# Nanobody substitutions against a MarR family regulator

The target was a MarR family winged helix-turn-helix transcriptional regulator from Alphaproteobacteria.

Target sequence: MNDPSSRDAETASLLRQAVGTLSRRLRQAGKSQGDPQEGPVSLAGLSVLARLHRGGARTPSALAIEEHMQPQSLTRVLAALEEKGFISRSADPADRRQVLVRLTEDGTALLREEARRRDEWLRSALATLSPTERDLLRLAAGLMLDLDARTG

Starting nanobody (VHH), numbered sequentially along the chain: QVQLAESGGGLVQAGGSLRLSCAASGRTLTTFLEGWFRQAPGKERDFVAGILVDSGITYYADSVKGRFTITRDNYKNTLYLQMDSLKPEDTAVYYCKGVYYDDEVGLVLDVWGQGTLVTVSS

Folding the sequences together gives this model.
């Protein structure tokens, strides 16, 4: 062991604090022109739309599992999304007893606009950095995404 | 959307070599990074190797450094893992993973392959 655990403990603390700080700033940037609930859908709603975009149509039960939501909470989110036209429902061709939820064109457009708005601050912050610093952040972001995958 | 398919797994004797391939198909998206993970029976999934596609920077788990080489053919959209000096403890299902940017919605996508079994006999 020449225990790297001391350096790993320091690195873990730095990463946790850096991620927390950036996450708070990104949430604040999304609110800069209003209430966090001022957008057309809740944060849970945006997460469901993003899930549908990434993985395609799926059943409400699959969505509840994937989003770590209780079925009752998901039902309310889906109802709100459907009322606003961001999702639609159809019978599952593979199992007619099941309903598939899918993203609409309006839902796709909402995702695009929300991503643009949330990233606005970060883009301007990146513009203040050198090209080398931007490349380092790109590498770090890639590694952070890989960390999530390592434990399954 | 994007789909990943691994191939090249099989049975090999200790000290031998295998080359795994992972072909990406479907929509053409910007590739940020791709990598290999493995899961031995009864164990958690472990990182093996990764590549940042823009820069070509590669990185490896300590247990495979010097024995495994990750490469990517950007023309074929195919990721490779050359595995040399194989040991019985390298026995696992090997998965490729890709991280892509979908500019239609400004989102990052994580995509996994289905896995290919590598068995190293003593």
């Amino acid at each position: 062991m020449n225990d790297p655990s001391s350096r790993d403990a320091e690195t873990a603390s730095l990463l946790r604090q850096a991620v927390g700080t950036l996450s708070r700033r990104l949430r604040q940037a999304g609110k800069s022109q209003g209430d966090p609930q001022e957008g057309p859908v809740s944060l849970a709603g945006l997460s469901v739309l993003a899930r549908l975009h990434r993985g395609g149509a799926r059943t409400p039960s699959a969505l509840a599992i994937e989003e770590h939501m209780q079925p009752q909470s998901l039902t309310r989110v889906l109802a709100a999304l459907e009322e606003k036209g961001f999702i639609s429902r159809s019978a599952d061709p593979a199992d007619r007893r099941q309903v598939l939820v899918r993203l609409t064109e309006d839902g796709t457009a909402l995702l695009r606009e929300e991503a643009r708005r949330r990233d606005e601050w970060l883009r301007s912050a990146l513009a203040t950095l050198s090209p080398t610093e931007r490349d380092l952040l790109r590498l770090a972001a890639g590694l952070m995404l890989d960390l999530d995958a390592r434990t399954g | 959307q994007v789909q990943l398919a691994e191939s090249g797994g099989g049975l090999v004797q200790a000290g031998g070599s295998l080359r795994l391939s992972c072909a990406a198909s479907g929509r053409t998206l910007t590739t940020f990074l791709e990598g290999w993970f493995r899961q031995a029976p009864g164990k958690e999934r472990d990182f093996v190797a990764g590549i940042l596609v823009d820069s070509g920077i590669t990185y490896y788990a300590d247990s495979v450094k010097g024995r495994f080489t990750i490469t990517r053919d950007n023309y074929k959209n195919t990721l490779y893992l050359q595995m040399d000096s194989l040991k019985p403890e390298d026995t696992a299902v090997y998965y490729c993973k890709g991280v892509y940017y979908d500019d239609e919605v400004g989102l990052v996508l994580d995509v996994w392959g289905q896995g290919t079994l590598v068995t190293v006999s003593s």

All structures and binding effects here were model predictions, so experiments might show something different.

## Round 1: V105Y

With V105Y, the nanobody was expected to be a weaker binder than its parent, the starting design. V105, in CDR3, had nestled against target H53, T108 and L111. The tyrosine variant could not be placed reliably on the target, so its contacts were unknown. A plausible reading was that the large aromatic ring did not fit a spot suited to a compact, branched side chain. The starting design remained the parent.

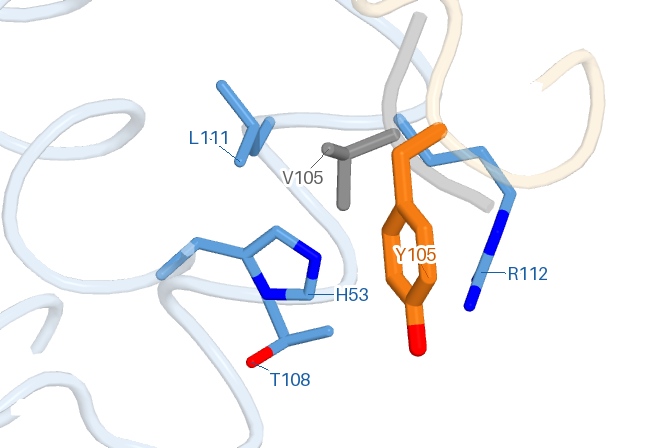
V105Y beside target H53, T108, L111 and R112, with the old side chain in gray, the new one in orange and target residues in blue. These views use one predicted model apiece and draw its polar contacts as dashes; a bond that most other predictions lack is treated as absent in the text.

## Round 2: L33R+V99I+D103S

This combination was expected to be a stronger binder and became the parent. In CDR1, L33 had touched only target G142. The longer R33 kept that contact, extended to L143 and D146, and formed a salt bridge with the D146 carboxylate. In CDR3, V99 had only grazed target L145, whereas I99, larger by a carbon, rested properly against it. Position 103, also in CDR3, had no lasting target contact as either aspartate or serine.

Binder L107 lost its contact with target A50, but the added charge pairing and hydrophobic contact probably outweighed that. This round alone could not divide the credit among the substitutions.

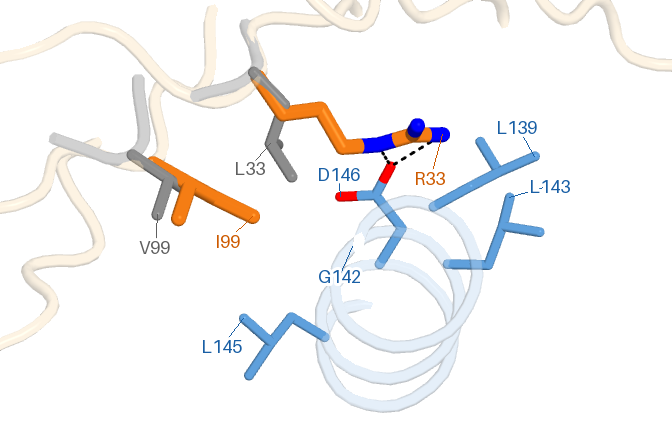
L33R and V99I with target L139, G142, L143, L145 and D146.

## Round 3: R33K+Y59W+V105H

A weaker binder was expected from R33K+Y59W+V105H, and the parent was kept. K33 preserved the salt bridge to target D146 and hydrogen-bonded to the backbone of G142, but lacked arginine's close fit against L143 and D146. In CDR2, W59 lay against target L139 and L143, as the tyrosine had. H105 gave up valine's contacts with target H53, T108 and L111 and merely brushed R112.

Elsewhere, binder D110 gained a salt bridge to target R54 and binder L107 reached L111, while binder D102 lost its hydrogen bond to H53 and binder K97 came away from A149. Losing the valine contacts looked like a likely cost, although no substitution was isolated.

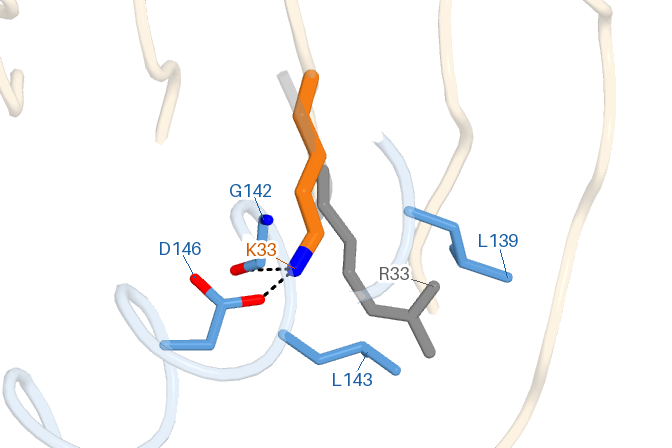
R33K with target L139, G142, L143 and D146.

## Round 4: D54E+V105T+L109D

The variant was expected to be a weaker binder, so none of its substitutions was carried forward. In CDR2, E54 maintained the salt bridge that aspartate had made with target R138. T105 left target H53, T108 and L111 and only skimmed R112 and A115. Further along CDR3, L109 had leaned on target R54, while D109 hydrogen-bonded to H53 instead.

Threonine has nearly the shape of valine, with a hydroxyl replacing a methyl group. Making both CDR3 positions more polar may have loosened the loop's hold, but their separate effects were unknown.

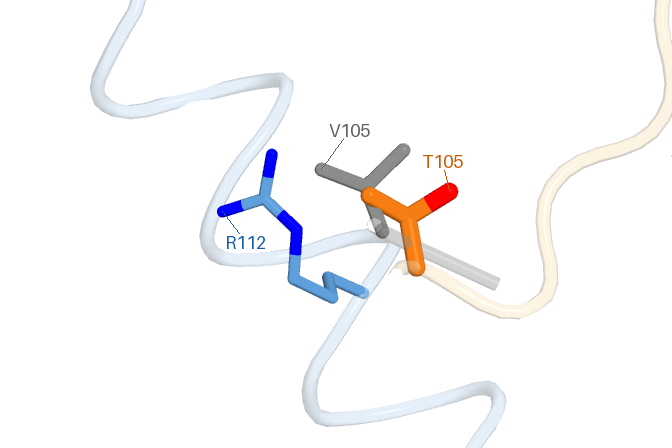
V105T near target R112, with the old binder laid onto the new pose.

## Round 5: D110Q

D110Q gave a nanobody that was expected to be a stronger binder, and it took over as parent. The CDR3 aspartate had made no consistent contact with the target, whereas glutamine settled against target L145, which binder I99 also touched. Being longer and uncharged, glutamine was probably easier to accommodate beside a leucine than a carboxylate, which prefers to stay hydrated. The predicted gain came even though binder Y59 lost its contact with target L143.

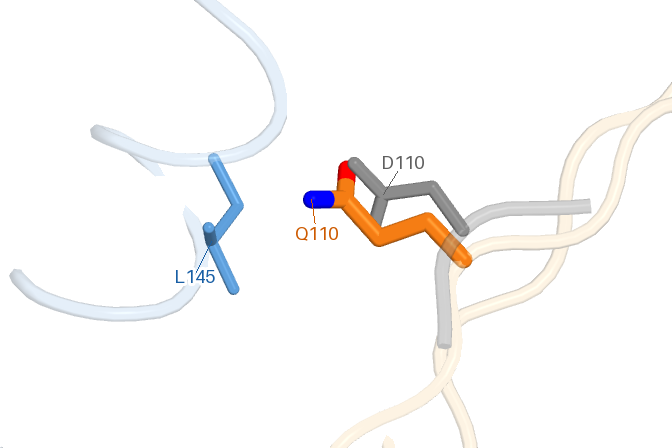
D110Q beside target L145.

## Round 6: L52I

The L52I variant was expected to bind about as well as the parent, which stayed in place. Leucine and isoleucine at this CDR2 position both rested on target L139. They share a size and differ in branching, a distinction that this hydrophobic contact apparently tolerated.

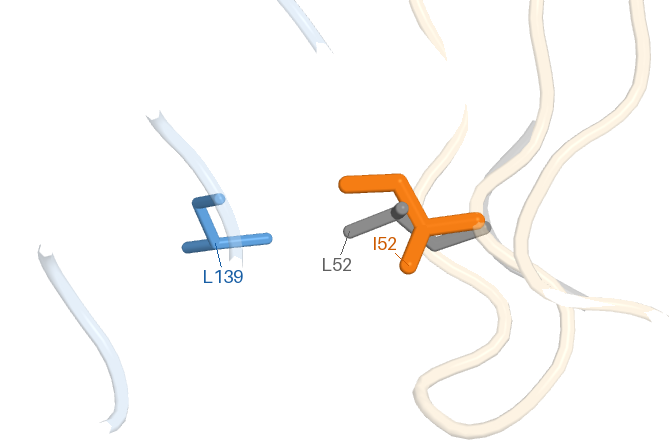
L52I beside target L139.

## Round 7: R27H

Predicted binding was essentially unchanged by R27H, and the substitution was not kept. R27, in CDR1, had made only glancing contact with target H53, and histidine made none that persisted. A salt bridge appeared between binder E104 and target R112 without shifting the outcome. The arginine therefore seemed to contribute little from this peripheral position.

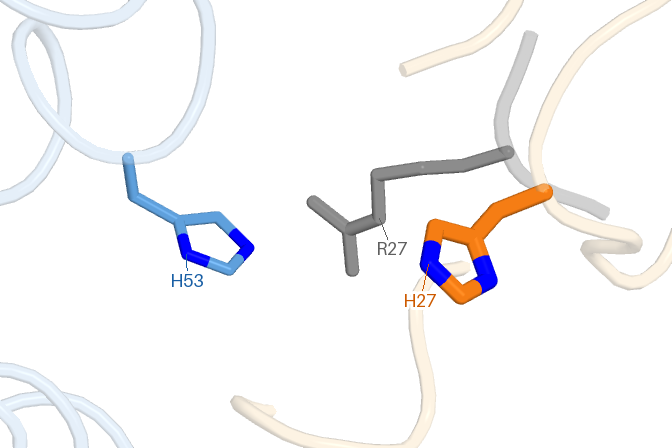
R27H with target H53.

## Round 8: G106S

Neither a stronger nor a weaker binder was expected from G106S, so the parent retained its glycine. Both residues at this CDR3 position sat just within reach of target A115. There appeared to be room for a small side chain, but the serine hydroxyl found no partner on the target.

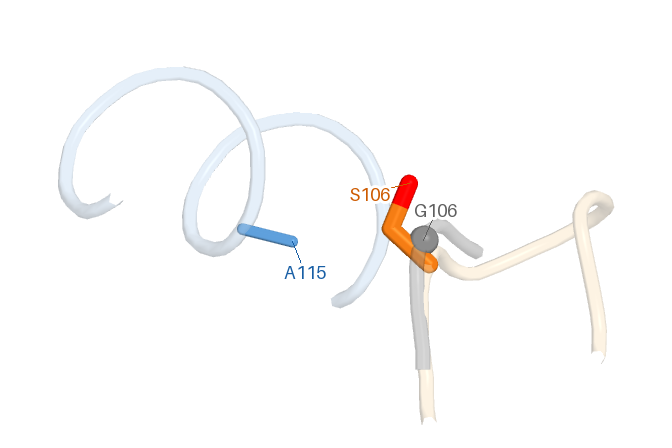
G106S near target A115.

## Round 9: D102Q+V105T+G106L

Together, these CDR3 substitutions were expected to make a weaker binder, and they were dropped. D102 had hydrogen-bonded to target H53, which Q102 hardly reached. V105 had touched H53 and L111 in this parent; T105 touched H53 and T108 and hydrogen-bonded to H53, but lost L111. L106 spread across target R112, A115 and R116, far beyond glycine's slight contact with A115, and binder E44 gained a salt bridge to target R150.

New contacts thus did not guarantee a better prediction. The loss of the D102 hydrogen bond or of the nonpolar contact with L111 may have mattered more, or leucine may have restricted the loop.

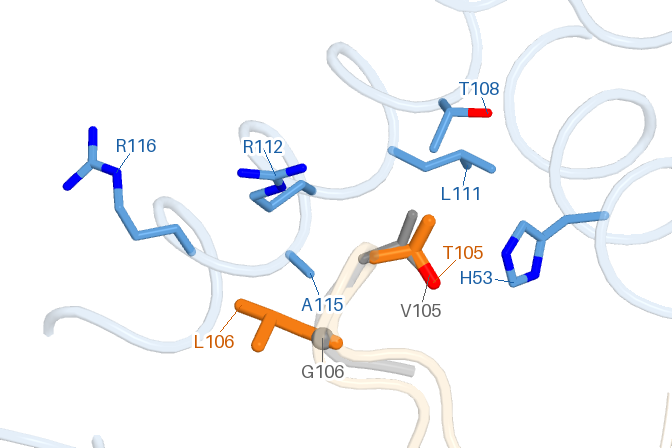
V105T and G106L with target H53, T108, L111, R112, A115 and R116.

## Round 10: I99V+E104D+Q110D

This variant was expected to be a weaker binder than the parent and did not replace it. Returning to the starting residues at 99 and 110 largely uncovered target L145: valine only grazed it, and aspartate had no stable contact. In the same loop, the shorter D104 kept the backbone hydrogen bond to target R112 but lost glutamate's contact with T108.

The result agreed with round 5, where glutamine alone had been favored over aspartate at 110. How much I99V and E104D added to the loss remained open.

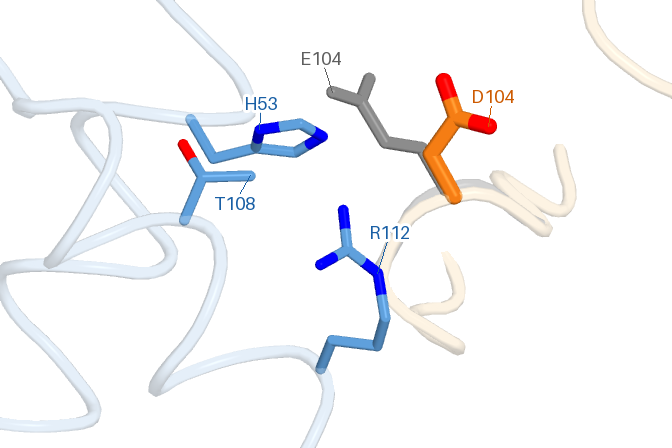
E104D with target H53, T108 and R112.

## Round 11: L109E

With L109E, the design was expected to be a stronger binder, and it became the parent. Leucine had lain against target R54, and glutamate did the same, so the contacts did not explain the gain. A negative charge near arginine could have been favorable while the glutamate's methylene groups preserved the contact, but no salt bridge was seen between them.

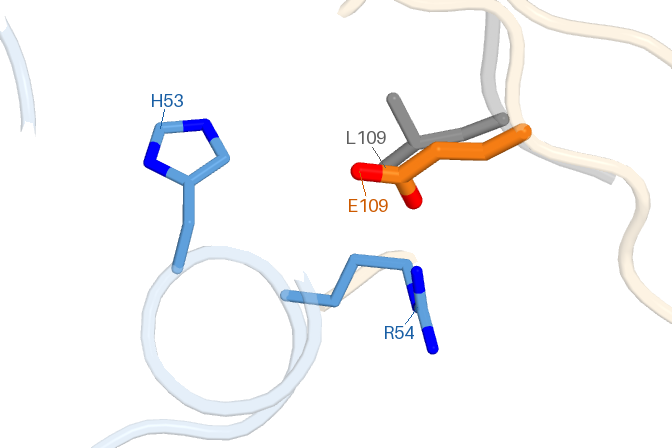
L109E with target H53 and R54.

## Round 12: R33L

On its own, R33L was expected to yield a weaker binder, so arginine stayed. Leucine touched only target G142, giving up L143, D146 and the salt bridge. The framework contacts also shifted: binder R45 lost its hydrogen bond to the backbone of target A149 and its contact with T151, and binder D46 lost its salt bridge to target R150.

Binder F47, L52 and K97 picked up contacts with target R150, R138 and D146, respectively, which did not compensate. This round isolated position 33 and supported a role for arginine in the round 2 gain, probably through its reach and positive charge.

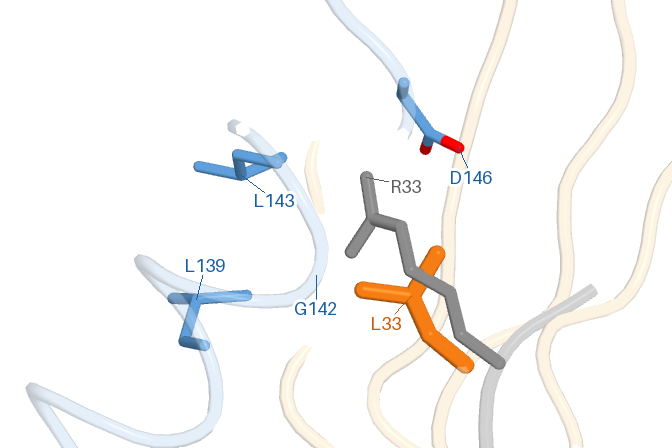
R33L with target L139, G142, L143 and D146.

## Round 13: R33L+E104I+Q110N

A far weaker binder was expected from this combination, and the parent was unchanged. L33 again retained only target G142, and binder R45 and D46 lost the same contacts as in round 12. I104 still touched target H53, as glutamate had in this parent, but lost T108 and the backbone hydrogen bond to R112. N110, a methylene shorter than glutamine, scarcely reached target L145.

Binder F37 and F47 gained contacts with target R150. Even so, the drop was larger than with R33L alone, suggesting a further cost from E104I, Q110N or both.

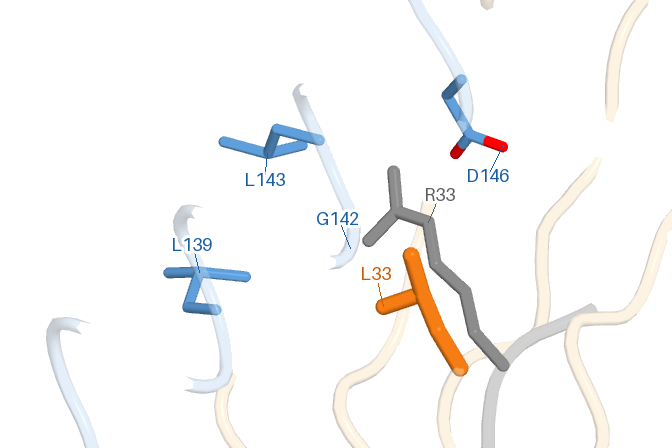
R33L shown among target L139, G142, L143 and D146.

## Round 14: Y59W

The Y59W variant was expected to be about as strong a binder as the parent and was not adopted. Tyrosine had rested on target L139, whereas tryptophan only brushed L143. Binder R33 also fitted less closely against target D146, though their salt bridge remained. Position 59 seemed to accept either aromatic residue, with no benefit from the larger ring.

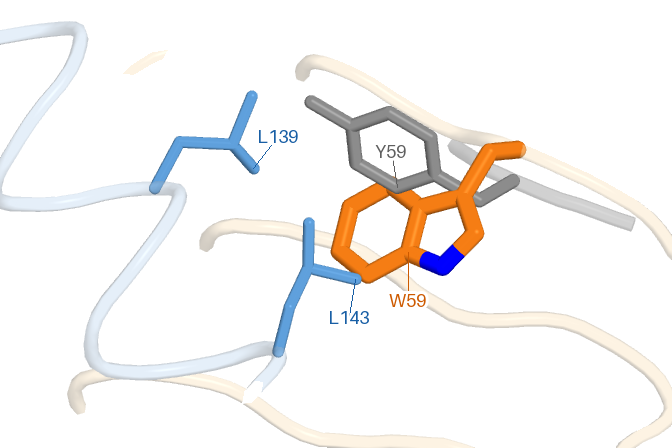
Y59W with target L139 and L143.

## Round 15: V105D

V105D was expected to make the nanobody a much weaker binder, and valine was retained. Aspartate left target H53 and L111 and lay against R112 instead. The disturbance spread: binder D102 lost its hydrogen bond to target H53, binder E109 lost R54, and binder R45 lost its hydrogen bond to the A149 backbone, although binder L107 gained contact with H53. Burying a charge beside leucine is costly, so the aspartate probably turned away and unsettled the loop.

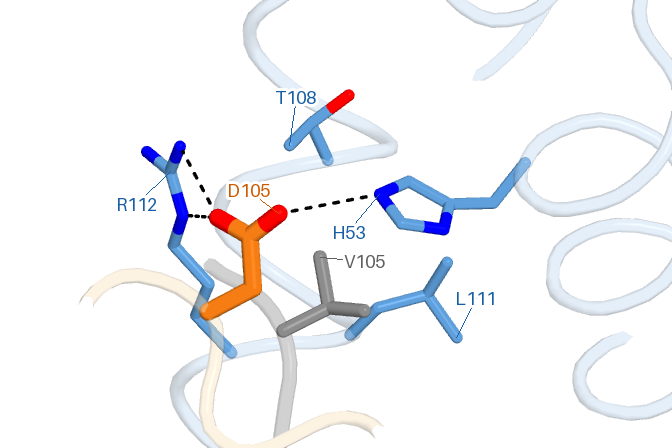
V105D with target H53, T108, L111 and R112.

## Final design: L33R+V99I+D103S+L109E+D110Q

The best-ranked variant was the one from round 11. It was expected to be a far stronger binder than the starting design, and its interface was modelled with moderate confidence.

Final sequence: QVQLAESGGGLVQAGGSLRLSCAASGRTLTTFREGWFRQAPGKERDFVAGILVDSGITYYADSVKGRFTITRDNYKNTLYLQMDSLKPEDTAVYYCKGIYYDSEVGLVEQVWGQGTLVTVSS

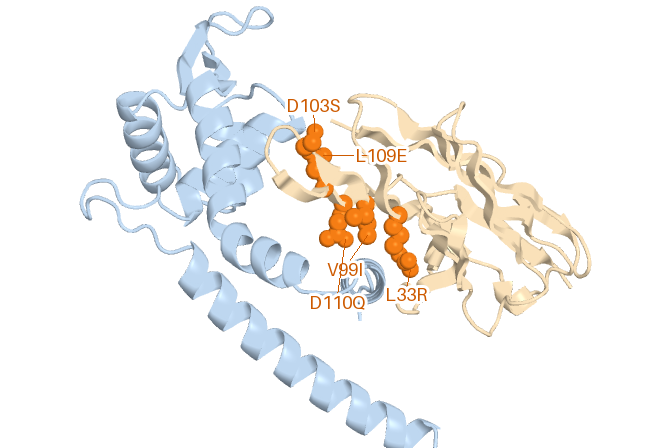
The whole final complex, with the target in pale blue, the binder in pale orange and side chains that differ from the start as orange spheres.

## What the predictions favored

Along the target helix carrying G142 to D146, the predictions favored a long, positive side chain at binder position 33, with arginine pairing with D146. Target L145 was best covered by binder I99 and Q110, uncharged residues long enough to reach it, although only the glutamine was tested alone. Binder K97 also paired with D146, binder D54 with R138, and framework R45 and D46 held the target's C-terminal end, but their individual contributions were not isolated.

Around target H53, R54 and L111, the preference was for a compact, nonpolar valine at binder 105 and glutamate over leucine at 109. Binder D102 and E104 looked worth keeping for their contacts with target H53, T108 and R112, though they were changed only in combinations. The single substitutions at binder 27, 52, 59 and 106 made little difference.

The clearest things to avoid were a bulky ring or a negative charge at 105, leucine at 33 and aspartate at 110. Every variant that replaced V105, alone or alongside other substitutions, was expected to be a weaker binder.